The target is a bacterial zinc-binding protein, or possibly one domain of it. Its site consists of a helix rich in glycine, alanine and serine, together with a neighbouring strand and loops that carry charged side chains.

Target sequence: MAEQCACGGKAMLVFPCSGAADVGELADRSARLLSKETCVKLSCLAGVGANISGFIASANGADLVIALDGCPVACAKKTLETHGVKKFKHLKVTDCGFEKGKTVITERNIEKVYKHAKQLI

The starting design is a helical minibinder of 94 residues: SMRAEFLQFWKYAREALREDEGMARFIEVMVRYLQGRLSRGRAMRRLRRLKRKFRRDEDVRDMIRLNLDFLRTRTAEARQRVKRGFVFLLVAQQ

Co-folded model of the target and the binder:
């Protein structure tokens, strides 16, 4: 059964950073929750970074792209920009009240970042 | 420009779908049209021919239909419907 997205049939993607730091893991887990709970589809930042045409075409063709980074290093944002994806909304976990090196990965914290990301839809 | 951005989208799509004969052939028509190497009328005739040839491939047939709609109307809405259709197709492969 194909559930038509409440977003009017729009193609929406989220690209989280790699998750290497605690705030990066929070970004990744929150992006996965976003994909589970909304019509936003999780896509692969590594595929964009590797210059794989399908991921870049998807990002360039989507109605909405969200770059979800853990911190100001902004790996997701920079990866998208480097590969010609220039139109996207950007969210950093550190702008949601979290600090690198002092972030606990809990369901509550994932939910908090997810709610910020959901507002970008 | 919107034409240049659409052409760049198609160039990425061409590479992504190069192994799918039906997709590759009609994408090349769109690339040549957007480069100014093929007139709108000739592009539409070639797409109609390809649509008949690949009529049993639902994805190819449906994507060609969206592109014929774009060529007929040339609106931003029709262009976005083409791009959206490809995004859904590509995401399904990923």
């Amino acid at each position: 059964m194909a559930e038509q997205c409440a977003c009017g049939g729009k193609a929406m993607l989220v690209f989280p950073c790699s998750g290497a730091a605690d705030v990066g893991e929070l970004a990744d887990r929150s992006a996965r929750l976003l994909s589970k709970e909304t019509c936003v589809k999780l896509s692969c930042l590594a595929g964009v970074g590797a210059n794989i045409s399908g991921f870049i075409a998807s990002a360039n063709g989507a109605d909405l792209v969200i770059a979800l980074d853990g911190c100001p290093v902004a790996c997701a944002k920079k990866t998208l920009e480097t590969h010609g994806v220039k139109k996207f909304k950007h969210l950093k976990v550190t702008d949601c009240g979290f600090e690198k090196g002092k972030t606990v990965i809990t369901e509550r914290n994932i939910e908090k970042v997810y709610k910020h990301a959901k507002q970008l839809i | 420009s919107m034409r240049a951005e659409f052409l760049q989208f198609w160039k990425y799509a061409r590479e992504a779908l190069r192994e799918d004969e039906g997709m590759a052939r009609f994408i090349e028509v769109m690339v040549r049209y957007l480069q100014g190497r093929l007139s709108r009328g000739r592009a539409m005739r070639r797409l109609r021919r390809l649509k008949r040839k690949f009529r049993r491939d639902e994805d190819v047939r449906d994507m060609i239909r969206l592109n014929l709609d774009f060529l007929r109307t040339r609106t931003a809405e029709a262009r976005q419907r083409v791009k959206r259709g490809f995004v859904f197709l590509l995401v399904a492969q990923q």

All structures here are computer models, and every effect on binding is predicted from them rather than measured.

At the outset, the binder's first helix lays Phe9, Tyr12, Glu15 and Ala16 across target Ser53, Ile56, Ala57 and Gly61. Its fifth helix contributes Gln80, Lys83, Arg84, Val87, Phe88, Leu90 and Val91, followed by the terminal Gln94. Each trial mutates the best binder so far, called the incumbent. Residues belong to the binder unless identified as the target's.

## Trial 1: M2E and E15D

Together, M2E and E15D improve predicted binding. Glu15 rests against target Ser53, and Asp15 keeps that contact while adding a hydrogen bond, perhaps because the shorter side chain holds its carboxylate at a better distance. Position 2 has no lasting contact as methionine or glutamate. The new bond is the likelier cause, though neither mutation is tested alone. Both are carried forward.

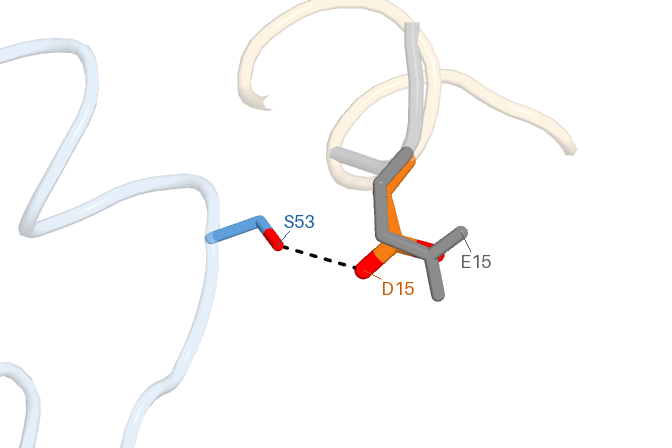
E15D beside target Ser53, with the old side chain in gray, the new one in orange and the target in blue. Here and below, any dashes link polar atoms that lie close in one sampled model; the description keeps to bonds found in a majority of the models.

## Trial 2: A13V

The A13V variant outperforms the incumbent in silico and replaces it. Alanine and valine both only graze target Ala57, so direct contact does not explain the gain. Elsewhere, Arg84 recovers the packing against target Lys10 seen in the starting design, which may reflect a small adjustment of the helices around the bulkier valine.

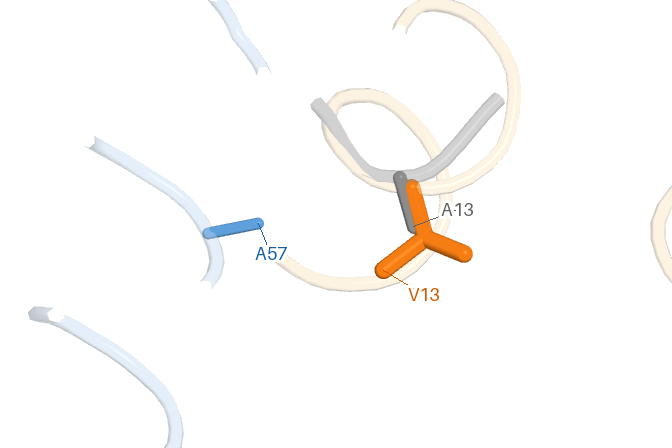
A13V with target Ala57.

## Trial 3: K11L and R56H

With K11L and R56H, predicted binding is essentially unchanged. Position 11 in the first helix and position 56 in a loop make no sustained contact with the target before or after, so their positive charges appear dispensable for recognition. The incumbent stays.

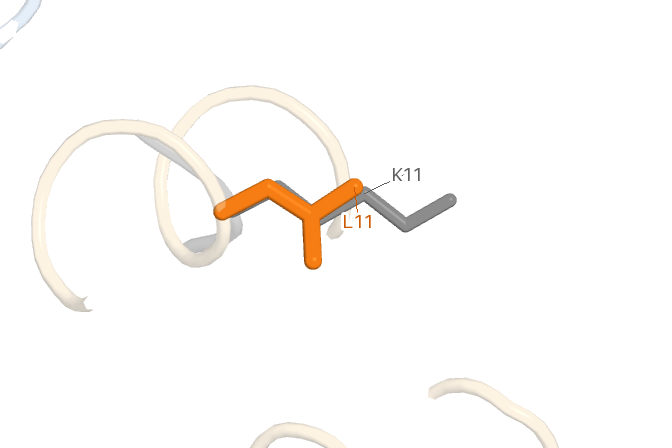
K11L, with no target residue near enough to draw.

## Trial 4: R84L and V87A

Combining R84L with V87A is predicted to weaken binding greatly. In the incumbent, Arg84 forms a salt bridge with target Asp63 and lies against target Lys10, while Val87 sits on target Ala11, Ser58 and Gly61. The variant cannot be placed reliably on the target, so its contacts are unknown. Removing a charge and a well-seated hydrophobic group together plausibly undermines the fifth helix's hold.

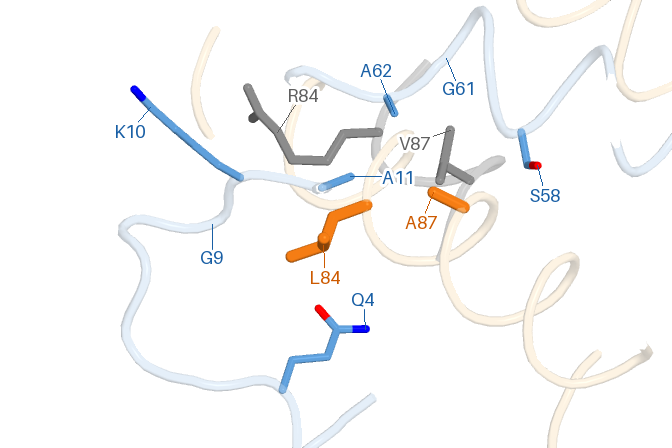
R84L and V87A among target residues including Lys10, Ala11, Ser58 and Gly61.

## Trial 5: F26L and V31I

F26L and V31I leave the design about level with the incumbent in silico. Both exchange one hydrophobic side chain for another in the second helix, and neither position engages the target in either form. They are not retained.

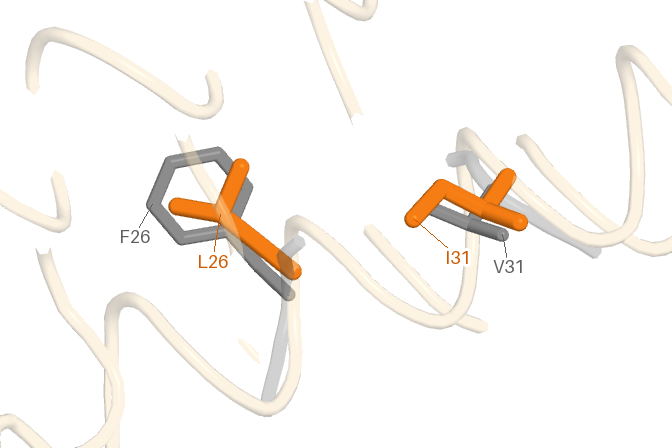
F26L and V31I, with no target residue in range.

## Trial 6: Y12E and Q80D

The pair Y12E and Q80D makes the modelled interface deteriorate sharply. Tyr12 spans target Ser53, Ile56 and Ala57; glutamate keeps only the last of these, although it adds a hydrogen bond to target Asn60. Gln80 hydrogen-bonds to target Asp63 and the backbone of target Gly61, whereas Asp80 holds no stable contact. Aspartate is shorter, lacks the amide donor and may be repelled by the target's carboxylate. Either mutation could account for the loss.

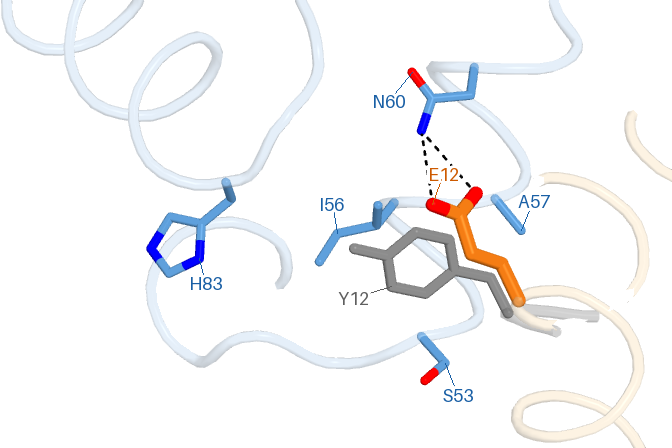
Y12E with target Ser53, Ile56, Ala57, Asn60 and His83.

## Trial 7: R84L

On its own, R84L greatly reduces predicted binding. Leucine touches target Asp63 but cannot form the salt bridge, and it no longer lies against target Lys10. The disturbance spreads: Gln80 loses its hydrogen bond to the backbone of target Gly61, and Lys83 loses contact with the same glycine. Arg84 thus seems to help position its neighbours. This mutation could suffice to explain trial 4, leaving the effect of V87A unresolved.

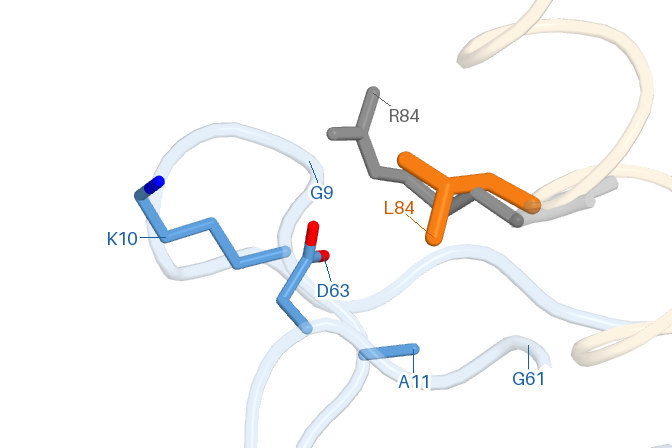
R84L near target Lys10, Gly61 and Asp63.

## Trial 8: Q80P and Q94K

A variant carrying Q80P and Q94K underperforms severely in silico. No trustworthy bound arrangement emerges, so only the old contacts offer clues. Proline cannot supply the hydrogen bonds of Gln80 and may distort the fifth helix. Lysine replaces a glutamine that bonds to the backbone of target Gly54 and rests against target Phe55. The two effects cannot be separated.

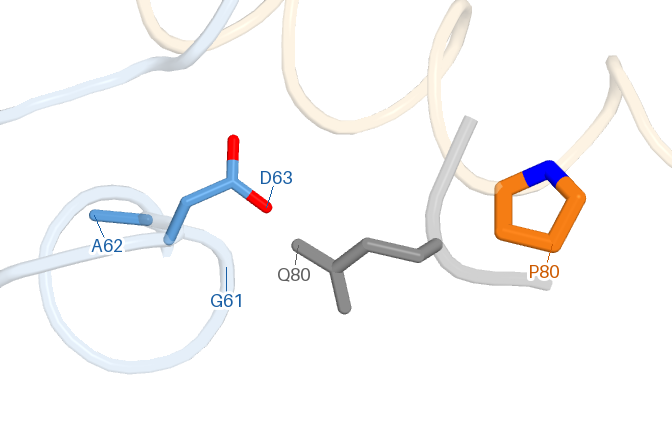
Q80P with target Gly61, Ala62 and Asp63.

## Trial 9: Y12R

With Y12R, predicted binding is much weaker. Arginine still reaches target Ile56 and Ala57 but gives up target Ser53, and Gln94 loses its hydrogen bond to the backbone of target Gly54. A flat aromatic ring probably covers this uncharged helical surface better than a flexible, charged chain does, a reading that also fits the glutamate of trial 6.

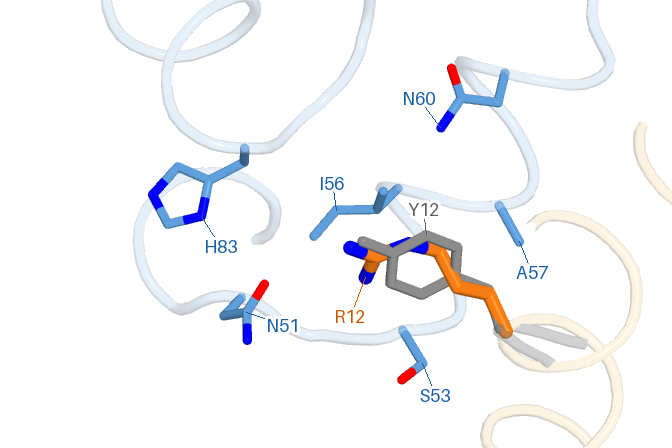
Y12R with target residues including Ser53, Ile56 and Ala57.

## Trial 10: F88R and Q94L

F88R with Q94L is predicted to weaken binding. Phe88 lies against target Lys10 and Ala11, whereas arginine merely brushes target Gly9, possibly because a positive charge is unwelcome near the lysine. Leu94 stays against target Gly54 and Phe55, but its side chain cannot make the glutamine's hydrogen bond. Arg84 also shifts its packing from target Lys10 to target Asp63. Both mutations give something up, and both may contribute.

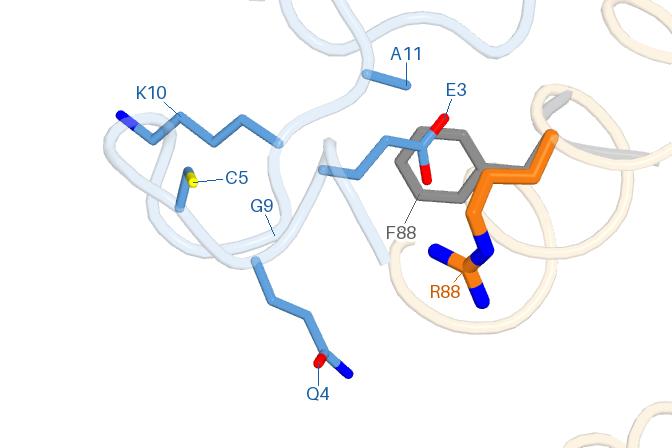
F88R near target Gly9, Lys10 and Ala11.

## Trial 11: K11L

Taken alone, K11L has no appreciable effect on predicted binding. Although it adjoins Tyr12, position 11 forms no persistent target contact as lysine or leucine. Successive residues in a helix point about 100 degrees apart, so neighbours can have very different roles.

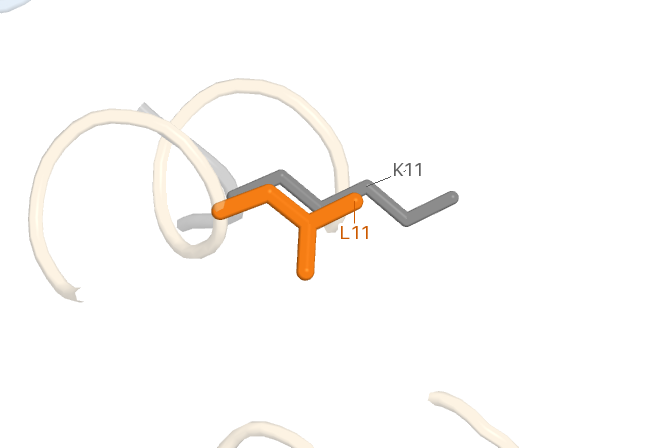
K11L, without any target residue close enough to show.

## Trial 12: R56H

R56H by itself roughly matches the incumbent in silico. Neither side chain at this loop position engages the target. Together with trial 11, this indicates that the neutral result of trial 3 does not conceal two opposing effects.

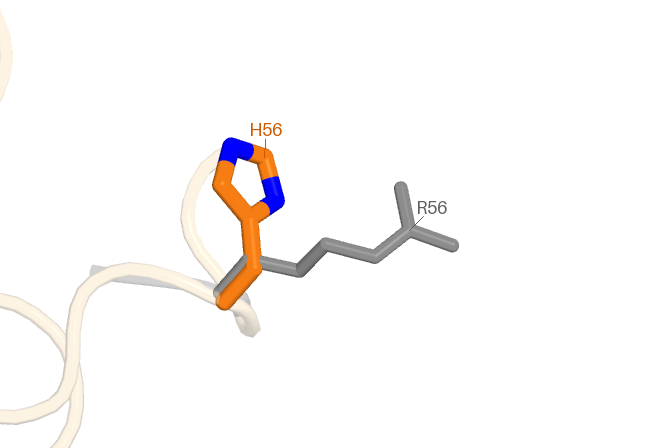
R56H, with no target residue nearby.

## Trial 13: Q80R and A92V

Under Q80R and A92V, predicted binding falls steeply. Arginine might be expected to pair with target Asp63, yet it only skims that residue, and the glutamine's hydrogen bonds disappear. Phe88 also loses contact with target Lys10. Position 92 remains outside the interface, making Q80R the likelier cause: hydrogen-bond geometry seems to matter more here than complementary charge.

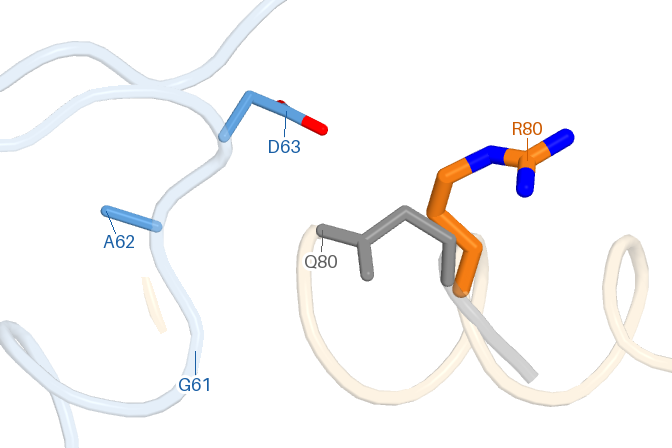
Q80R beside target Gly61, Ala62 and Asp63.

## Trial 14: F26L

The single mutation F26L leaves predicted binding about the same. As in trial 5, neither residue holds a contact with the target, and the second helix appears to tolerate the smaller side chain without benefit.

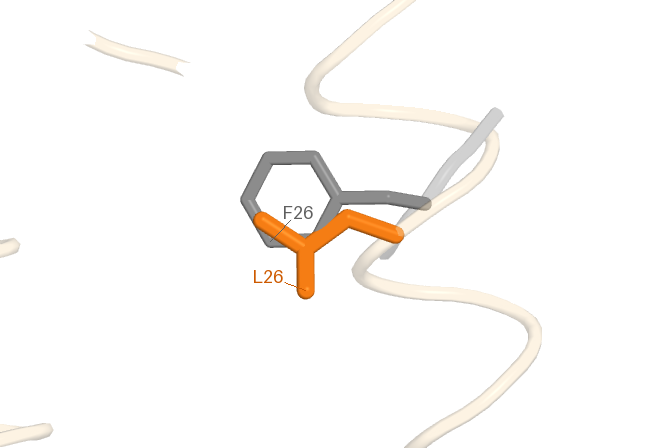
F26L, with the target too distant to draw.

## Trial 15: K83E and F88Y

With K83E and F88Y, the modelled interface deteriorates. Glu83 touches target Gly61 as the lysine does, but brings negative charge toward the loop bearing target Asp63. Tyr88 keeps target Ala11, reaches target Gln4 and hydrogen-bonds to the backbone of target Gly9, while losing target Lys10. The charge reversal or the altered ring packing may be responsible; in either case, the added hydrogen bond does not compensate.

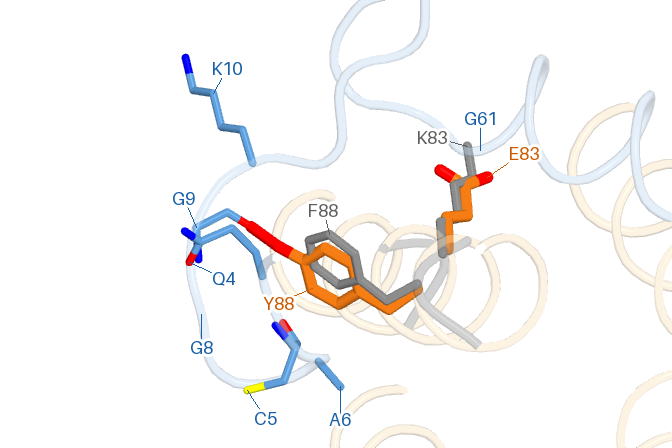
F88Y and K83E with target residues including Gln4, Gly9, Lys10 and Gly61.

## Trial 16: A16G and R84K

The combination of A16G and R84K underperforms in silico by a wide margin. Its placement on the target is too uncertain to assign contacts. Glycine removes the methyl group that meets target Ser53 and tends to loosen helices. Lysine preserves the charge of Arg84 but lacks its reach and its broad guanidinium group. Either change could be costly.

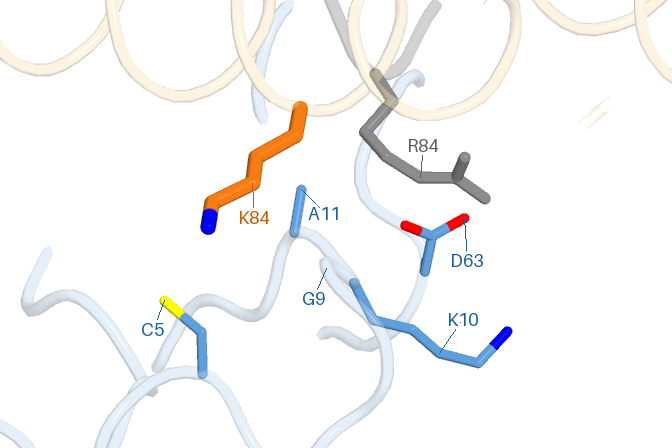
R84K near target Gly9, Lys10, Ala11 and Asp63.

## Trial 17: R84K and A92N

Pairing R84K with A92N gives much weaker predicted binding. Lys84 bonds to the backbone of target Gly9 and lies against target Ala11, abandoning the salt bridge to target Asp63. Position 92 has no regular contact before or after, although asparagine could destabilize the helix. Since leucine at position 84 also loses the bridge, the simplest inference is that this site needs arginine's shape as well as its charge.

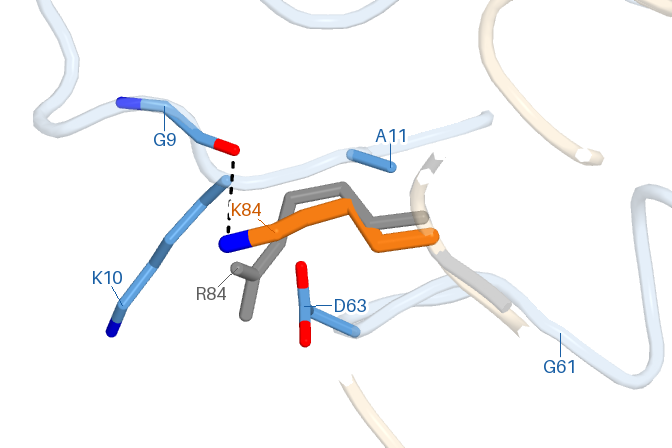
R84K with target Gly9, Lys10, Ala11, Gly61 and Asp63.

## Trial 18: K51A

After K51A, predicted binding is effectively unchanged. This position in the third helix does not engage the target in either form. Phe9 gains contact with target Asn60 and Gln80 gains packing against target Asp63, but these bring no evident advantage, and the incumbent stays.

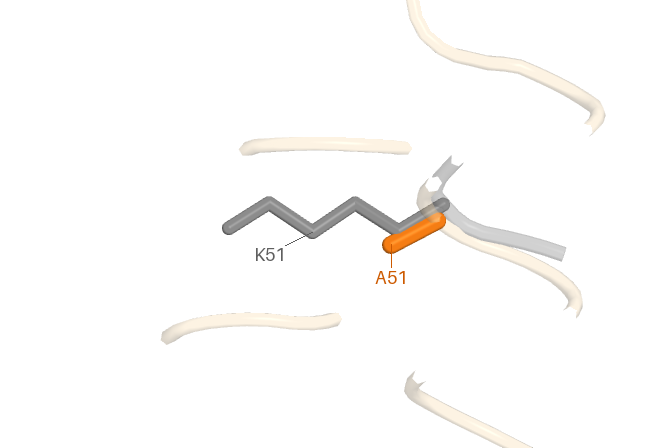
K51A, with no target residue within drawing distance.

## The final design

The best design is that of trial 2, which carries M2E, E15D and A13V. It far outperforms the starting design in silico, and its interface is modelled with confidence.

Final sequence: SERAEFLQFWKYVRDALREDEGMARFIEVMVRYLQGRLSRGRAMRRLRRLKRKFRRDEDVRDMIRLNLDFLRTRTAEARQRVKRGFVFLLVAQQ

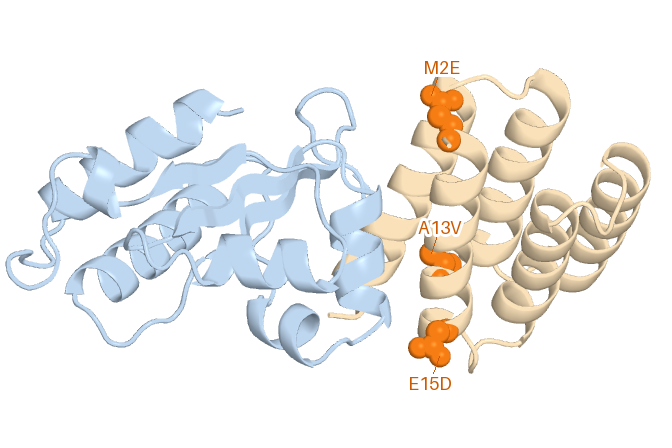
The final complex, with the target in pale blue, the binder in pale orange and the side chains changed by M2E, E15D and A13V as orange spheres.

## What the target wants

Along the target's helix, the predictions favor close packing by Phe9, Tyr12 and Ala16, with the clearest evidence for an aromatic ring at position 12. They also favor valine at 13 and, probably, a short hydrogen-bond acceptor at 15 facing target Ser53.

Around target Asp63, they favor precise polar partners: arginine at 84 for the salt bridge, and glutamine at 80 to bond with both that aspartate and the backbone of target Gly61. Val87, Phe88 and Val91 supply nonpolar packing, with Lys83 against target Gly61 and Gln94 bonded to the backbone of target Gly54, although their individual contributions are not isolated.

The changes to avoid, on these predictions, are a charged residue in place of the ring at 12 or 88 and replacements for Gln80 or Arg84, even ones that look conservative or electrostatically attractive. The mutations tried away from the interface at 11, 26, 31, 51 and 56 are tolerated but offer no predicted gain.